Target, a DUF7848 domain-containing protein from Actinomycetes: MMRAVIGHVPHKITVHPATVTYGAACLGCTWRIKGKRSAEVVHDACVEHGLASRNGHVQFCTRAQGISYVLRQAPGTREWPRPPKIQVPLADSDRDGLGTTFRDPLATDAAVDEPTHEIVVHQQTVMYGADCLSCTWKAEREEAPERVQDACMAHTGRDMHELFRTVTEGLAYVLPKDRDAPKRTPDTQTSRGRRRRGSLRKRA

Starting binder, a nanobody (VHH): QVQLVESGGGLVQAEGSLRLSCLVSGDIINALYMGWYRQAPGKQREFVARIFAFGSTDYADSVRGRFTISKDNSKKTLYLQMGSLQPEDTAVYYCRLFTFGSYWGQGTQVTVSS

Modelled complex:
């Protein structure tokens, strides 16, 4: 949470975490994904797209965006107002209520392989931005997120507009995973390897 | 191997309009952003406008409200619609594509007469 004092009035800004969505767009074709609440889902989709592509479509623009709000102390008080209410679509939880959880006795290590590829964000390309939701004001895109946050708080101090769409965008690419990378700490969960011989087999 | 080719420059009277085009050749049809920069005689090259991969745009203050950047991915073309042109807009305009590498066009001359 970033704080500033504008005209002797303390301000603070925060992103509403339930509003954050993720997306990506391929640089080599029209493929894209957006509106996902999990960055991992987007990253896995990028890896899948890259592996399915015969033209080496392993370069992406990635995006994270959300609704941020500025709170200002009322004049003559040290209390913060309540955060604004923001309508956020809830996850559809009734899809899971139709049955019992099965343990599949054939869900073996043959179905679980470690990922062979990962997506890597090119950090020096990352840029931050914000748009006011009440007017046409936009912050200048910046490599330093605190400058965008300061600009939003200053806008609130001048115009009393408190809601912003904040965005982070950068370049990323899919790479083979480094075999020599340190392994995850042992927590007794195990991904089991399997050996495959030949292409198509009708063995169990 | 990305190449950028600008077109659409020329001589126009003040308060007139021009549309610049930038054709992108090569295997890349998206970028983190694509944009326009300009260089007036005796001045440094300056930012004019850019459009990001998901469609958001930035404009220099001197052109905000008069210029509109857009792109057509199917034509691999970036556009700059310039309206209400003033003599101060006279410059060589350059297309830029920012991805894994930064690529520039050769520039197109825009001259605005009074």
């Amino acid at each position: 949470m970033m704080r500033a004092v504008i005209g002797h009035v303390p301000h603070k800004i925060t992103v509403h975490p339930a509003t954050v969505t993720y997306g990506a767009a391929c640089l080599g074709c029209t493929w894209r994904i957006k509106g996902k609440r999990s960055a991992e889902v987007v990253h896995d989709a990028c890896v899948e797209h890259g592996l399915a592509s015969r033209n080496g479509h392993v370069q992406f623009c990635t995006r994270a965006q959300g609704i941020s709000y500025v709170l200002r102390q009322a004049p003559g008080t040290r209390e913060w107002p309540r955060p604004p209410k923001i309508q956020v679509p809830l996850a559809d939880s009734d899809r899971d209520g139709l049955g019992t959880t099965f343990r599949d006795p054939l869900a073996t290590d043959a179905a679980v392989d470690e990922p062979t590829h990962e997506i890597v964000v090119h950090q020096q390309t990352v840029m931050y931005g914000a748009d006011c939701l009440s007017c046409t004001w936009k912050a200048e895109r910046e490599e330093a997120p605190e400058r965008v946050q300061d600009a939003c708080m200053a806008h609130t101090g001048r115009d009393m507009h408190e809601l912003f769409r904040t965005v982070t965008e950068g370049l990323a690419y899919v790479l083979p995973k480094d075999r020599d990378a340190p392994k995850r700490t042992p927590d007794t969960q195990t991904s089991r390897g399997r050996r495959r011989r030949g292409s198509l087999r009708k063995r169990a | 191997q990305v190449q950028l080719v600008e077109s659409g420059g020329g001589l126009v009277q003040a308060e007139g309009s021009l549309r610049l085009s930038c054709l992108v050749s090569g295997d890349i049809i998206n970028a983190l952003y694509m944009g326009w920069y300009r260089q007036a005689p005796g001045k440094q090259r300056e930012f004019v406008a850019r459009i990001f991969a998901f469609g958001s745009t930035d404009y220099a203050d001197s052109v905000r409200g008069r210029f509109t950047i857009s792109k057509d991915n199917s034509k691999k073309t970036l556009y700059l619609q310039m309206g209400s042109l003033q003599p101060e807009d006279t410059a060589v305009y350059y297309c830029r594509l920012f991805t894994f590498g930064s690529y520039w066009g050769q520039g197109t001359q825009v001259t605005v007469s009074s």

In the starting model, the nanobody's CDR1 lay along the target's Cys26–Cys29 segment and reached the strand at Glu169–Leu171. CDR2 spanned the target's Cys61, Met127 and Arg141, while Phe100 of CDR3 rested near the target's Leu171 and Tyr173. Residues are numbered sequentially along each chain, not by an antibody scheme.

All structures and binding effects described here were predicted, and none was measured. Each variant was compared with the baseline, the best design up to that point.

## Variant 1: N30I

N30I ranked lower than the starting design. In CDR1, Asn30 had hydrogen-bonded to the backbone of the target's Cys26, Leu27 and Cys29. Isoleucine has no side-chain amide to offer, which may explain why the variant had no reliable pose.

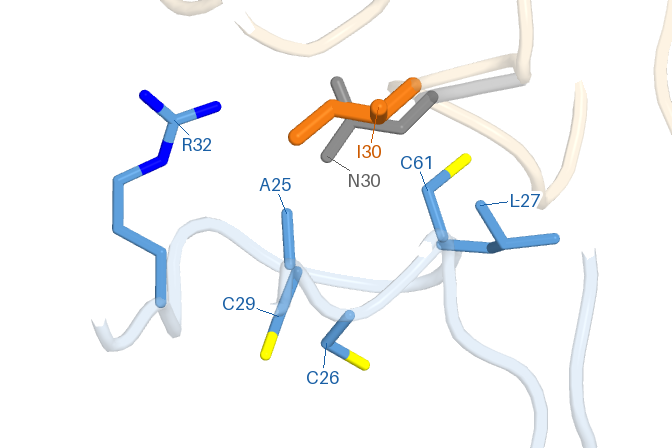
N30I near the target's Cys26, Leu27 and Cys29, with the old side chain gray, the new one orange and target residues blue. Each close-up shows one of several predicted models, with close polar atoms joined by dashes; some don't hold up in repeat predictions, and the text doesn't count them.

## Variant 2: A31G

A31G scored above the starting design and became the baseline. Ala31 in CDR1 had only grazed the target's Leu27. Glycine also brushed the target's Cys61 and Leu171, while the binder's Leu32 lost contact with Thr125. Removing the methyl group may have let the loop settle more comfortably.

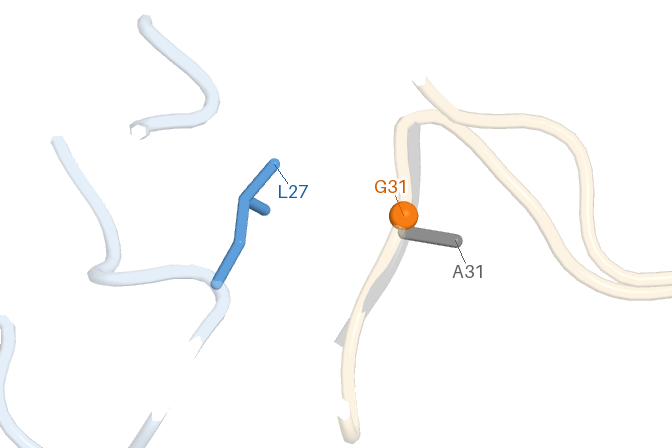
A31G beside the target's Leu27.

## Variant 3: R50L/F52I

R50L/F52I ranked far lower than the baseline. In CDR2, Arg50 had lightly touched the target's Met127 and Arg141, and Phe52 had packed against both and Glu169. A charge and an aromatic ring went together, and no trustworthy pose remained to separate their effects.

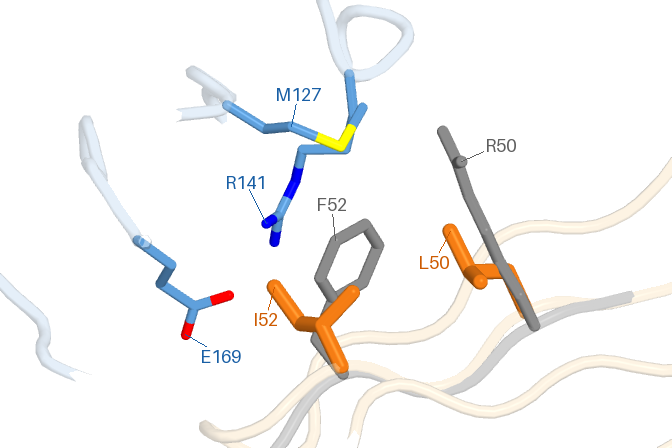
R50L/F52I laid onto the earlier pose, near the target's Met127, Arg141 and Glu169.

## Variant 4: L32K

L32K was predicted to destabilize the complex severely. Leu32 in CDR1 had nestled among the target's Met127, Glu169, Gly170 and Leu171, and the lysine variant could not be placed with confidence. Despite the nearby glutamate, this largely nonpolar patch probably could not accommodate a charge.

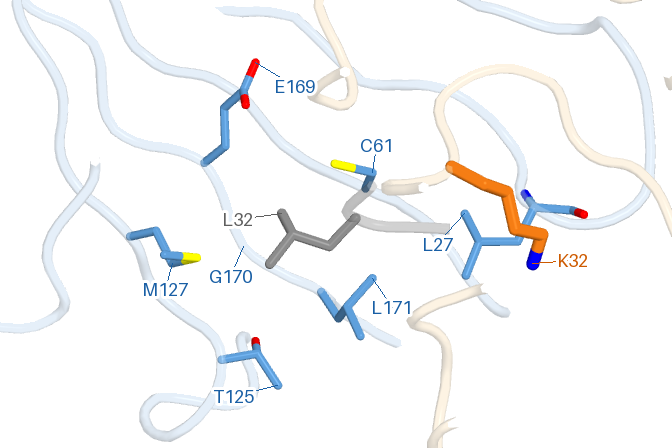
L32K laid onto the earlier pose, among the target's Met127, Glu169, Gly170 and Leu171.

## Variant 5: D27N

D27N left the ranking essentially unchanged and was not kept. Asp27 in CDR1 had skimmed the target's Leu27 and Gly28; asparagine skimmed only Gly28, and the binder's Phe52 lost contact with Glu169. The negative charge seemed dispensable at this peripheral position.

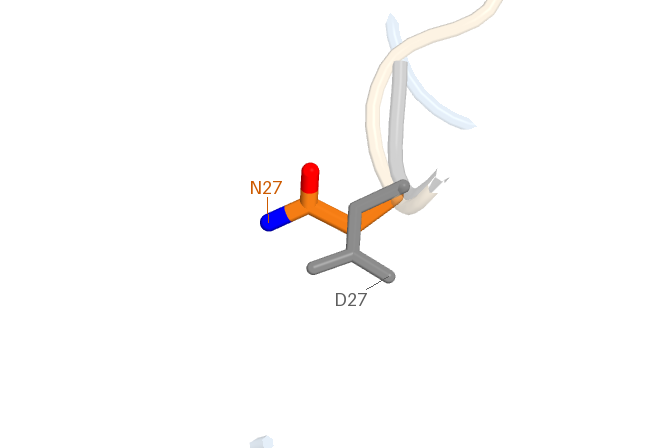
D27N, with no target residue close enough to be drawn.

## Variant 6: N30W

With N30W, the modelled interaction got weaker. Tryptophan kept the main-chain hydrogen bond and packing with the target's Leu27 but lost asparagine's bonds to the Cys26 and Cys29 backbone. The binder's Phe100 also slipped off Leu27. Both replacements at position 30 thus pointed to the value of a compact amide that can pair with exposed backbone.

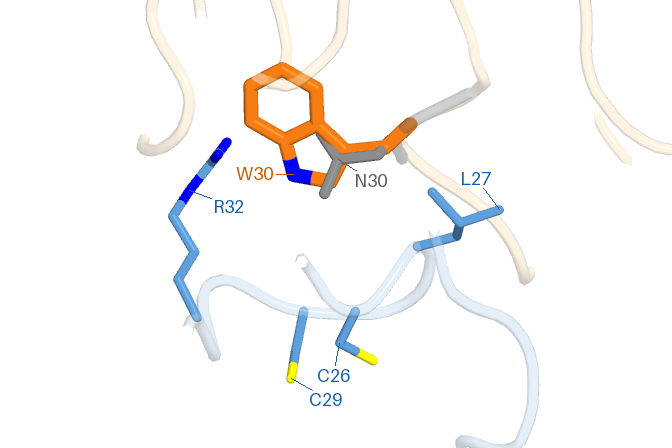
N30W beside the target's Cys26, Leu27 and Cys29.

## Variant 7: I29L/T99L

I29L/T99L scored far below the baseline. Ile29 in CDR1 had made a backbone hydrogen bond to the target's Leu27 and packed against Gly28 and Cys29; leucine retained only Cys29. In CDR3, Leu99 added a faint touch of the target's Gln59 to threonine's slight contacts with Leu27 and Leu171.

The binder's Ile28 also left Leu27, and Asn30 lost its bonds to Cys26 and Cys29. CDR1 appeared to have loosened, though either edit could have been responsible.

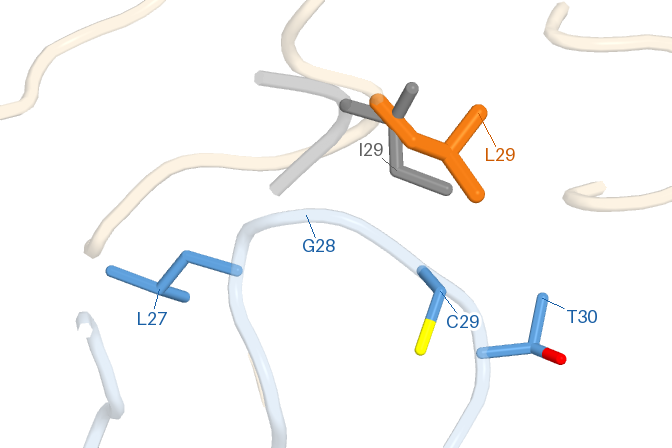
I29L beside the target's Leu27, Gly28, Cys29 and Thr30.

## Variant 8: I29S/G31V

I29S/G31V was expected to hurt binding greatly. No dependable pose emerged. Serine removed most of the side chain that had covered the target's Gly28 and Cys29, while valine added branched bulk where glycine had approached Leu27, Cys61 and Leu171. Lost packing and crowding were both plausible causes.

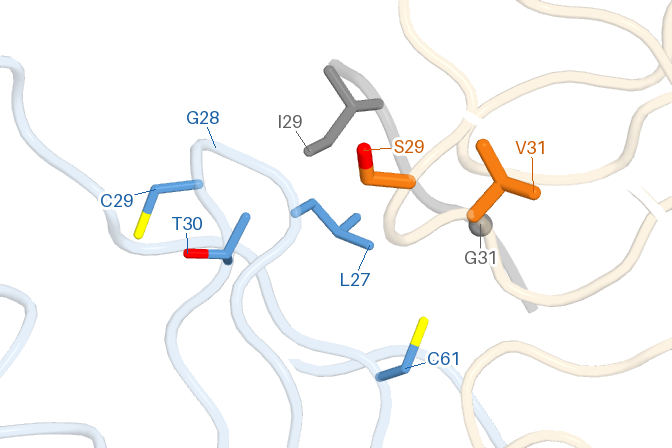
I29S/G31V near the target's Leu27, Gly28, Cys29 and Cys61.

## Variant 9: D58E

D58E was predicted to stabilize the complex and was carried forward. Asp58 in CDR2 had hardly reached the target's Arg141. Glutamate, one methylene longer, packed against Glu140 and Arg141 and hydrogen-bonded to the Arg141 backbone. That reach apparently outweighed the like charge of Glu140 and the loss of contact between the binder's Phe52 and Glu169.

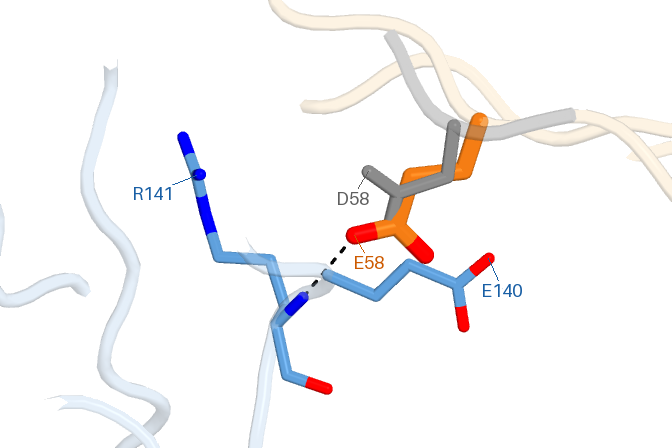
D58E beside the target's Glu140 and Arg141.

## Variant 10: L32M/F98K

L32M/F98K ranked higher, and both edits entered the baseline. Met32 kept leucine's contacts with the target's Met127 and Glu169–Leu171 and added Thr125, as might suit a longer, flexible, nonpolar chain. Position 98 in CDR3 made no lasting target contact as either residue.

Elsewhere in the binder, Phe100 traded the target's Leu27 for Thr125, Phe52 left Met127, and Glu58 no longer held its charge close to that of Glu140. Methionine offered the more direct explanation, but neither edit was tried alone.

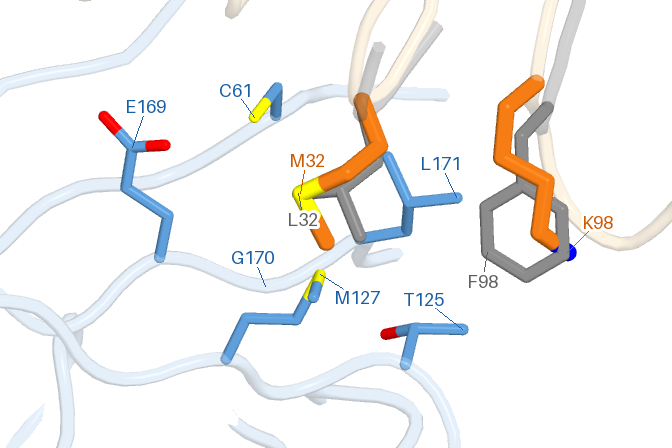
L32M/F98K, with the target's Thr125, Met127, Glu169, Gly170 and Leu171.

## Variant 11: R50T

The modelled interaction got much weaker with R50T. Arg50 had only brushed the target's Met127 and Arg141, and threonine made no persistent contact. However, the binder's Glu58 lost its packing against Glu140 and its hydrogen bond to Arg141. Arginine may therefore have helped position this neighbouring acidic side chain.

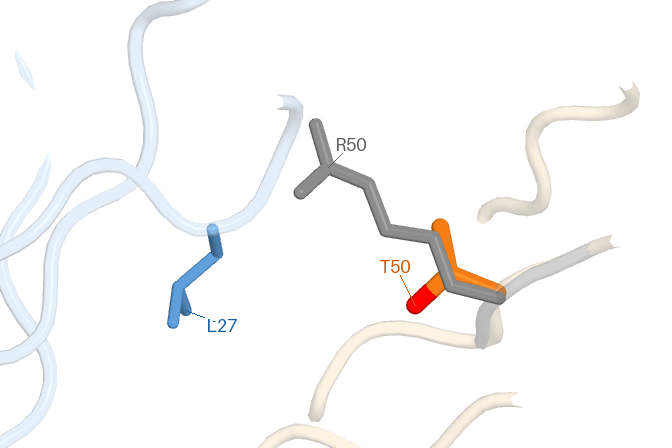
R50T, with the old binder laid onto the new pose and the target's Leu27 drawn.

## Variant 12: D27F

D27F scored far below the baseline. The model found no convincing pose, although Asp27 had made only glancing contact with the target's Leu27 and Gly28. Those contacts did not explain so large a drop. Since asparagine had been tolerated, the ring's bulk or hydrophobicity was a likelier cause than the lost charge.

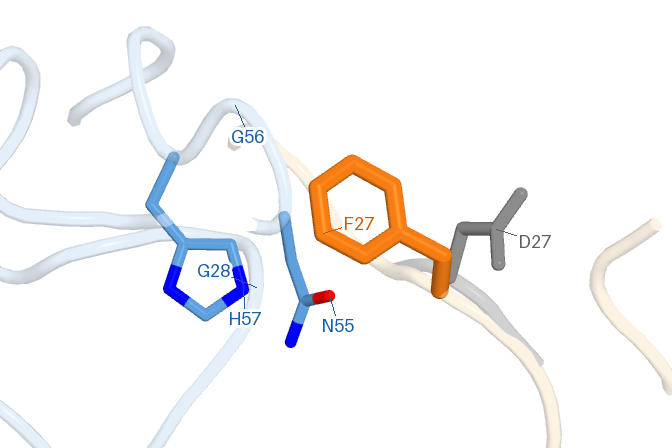
D27F laid onto the earlier pose, near the target's Gly28, Asn55, Gly56 and His57.

## Variant 13: G31D

G31D was expected to hurt substantially. Gly31 had sat close to the target's Leu27, Cys61 and Leu171, and with aspartate the pose became uncertain. Even alanine had ranked below glycine, suggesting little room for a side chain, least of all a charged one.

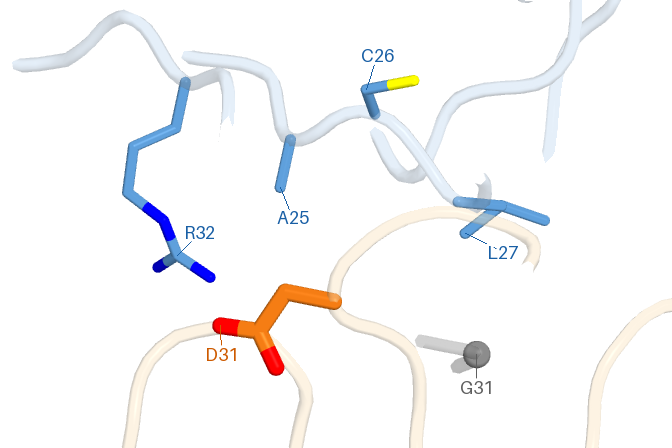
G31D laid onto the earlier pose, near the target's Ala25, Cys26, Leu27 and Arg32.

## Variant 14: F52E/T57Q

F52E/T57Q ranked far lower. Glu52 replaced the ring's packing against the target's Arg141 with a salt bridge, but also came near the like-charged Glu169. Gln57, also in CDR2, lost threonine's backbone hydrogen bond to the target's Lys138.

The binder's Ser56 lost its bond to Arg141, Met32 left Gly170, and Glu58 shifted from Glu140 to Lys138, while framework Asn73 met the target's Thr30. Whichever edit drove this rearrangement, the new salt bridge did not make up for it.

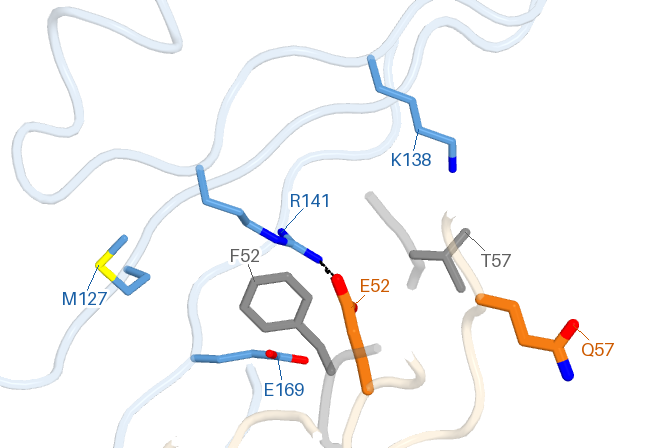
F52E/T57Q near the target's Met127, Lys138, Arg141 and Glu169.

## Variant 15: F52A

F52A was predicted to destabilize the complex sharply. Alanine lost the packing against the target's Arg141 and just grazed Glu169, while the binder's Glu58 came away from Glu140. This single edit showed that Phe52 mattered in the model, probably because its flat ring suited arginine's side chain. Losing the ring may also have contributed in the F52I and F52E combinations.

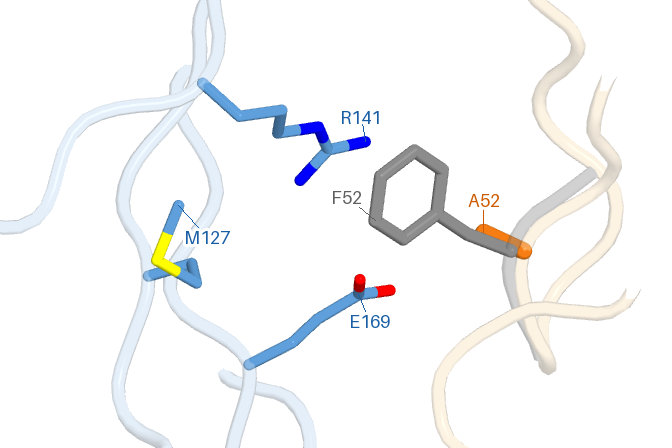
F52A near the target's Met127, Arg141 and Glu169.

## Variant 16: F54M/S56A

F54M/S56A scored well below the baseline, a large drop. In CDR2, Phe54 had covered the target's Gly23–Ala25, Cys61 and Arg63, and Ser56 had hydrogen-bonded to Arg141. The variant gave up both a rigid ring and a hydroxyl, and its pose was too uncertain to show which mattered more.

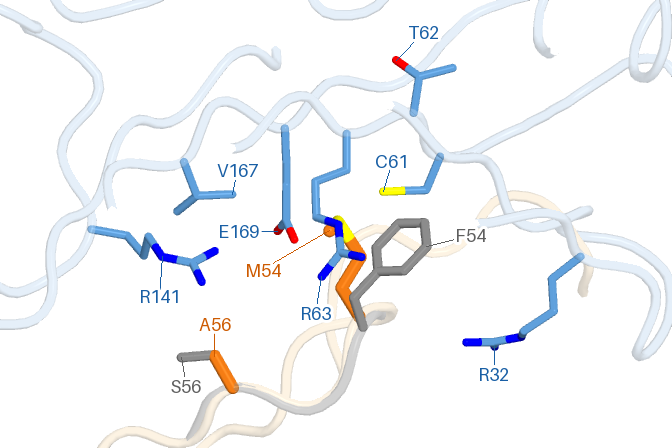
F54M/S56A laid onto the earlier pose, near the target's Cys61, Arg63 and Arg141.

## The resulting design

The best design was the baseline set by variant 10, carrying A31G/L32M/D58E/F98K. It ranked far higher than the starting nanobody and had a confidently modelled interface.

Final sequence: QVQLVESGGGLVQAEGSLRLSCLVSGDIINGMYMGWYRQAPGKQREFVARIFAFGSTEYADSVRGRFTISKDNSKKTLYLQMGSLQPEDTAVYYCRLKTFGSYWGQGTQVTVSS

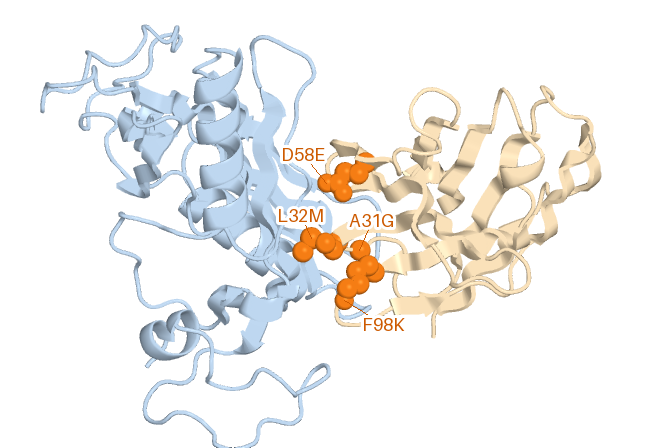
The final complex, with the target pale blue, the binder pale orange and side chains that differ from the start as orange spheres.

## What the target wanted

Along the target's Cys26–Cys29 segment, the predictions favored backbone recognition by the binder's Asn30, with Ile29 packed alongside and glycine at 31. The target's Thr125, Met127 and Glu169–Leu171 patch suited a nonpolar chain at binder position 32, with methionine in the best design.

Around the target's Arg141, they favored the binder's Phe52 ring and the reach of Glu58, apparently supported by Arg50. The binder's Ser56 and Thr57 supplied hydrogen bonds, Phe54 covered the target's Gly23–Ala25 and Cys61, and Phe100 packed against its His122, Thr125, Leu171 and Tyr173. None of these four was edited alone, so their individual weights remained uncertain.

The predictions argued against a bulky ring at binder position 27, large hydrophobic residues at 30, aspartate at 31, lysine at 32, and shortening Arg50 or Phe52. Light contact was a poor guide to tolerance, since positions 27, 31 and 50 scarcely touched the target, yet a single edit at each caused a large predicted loss.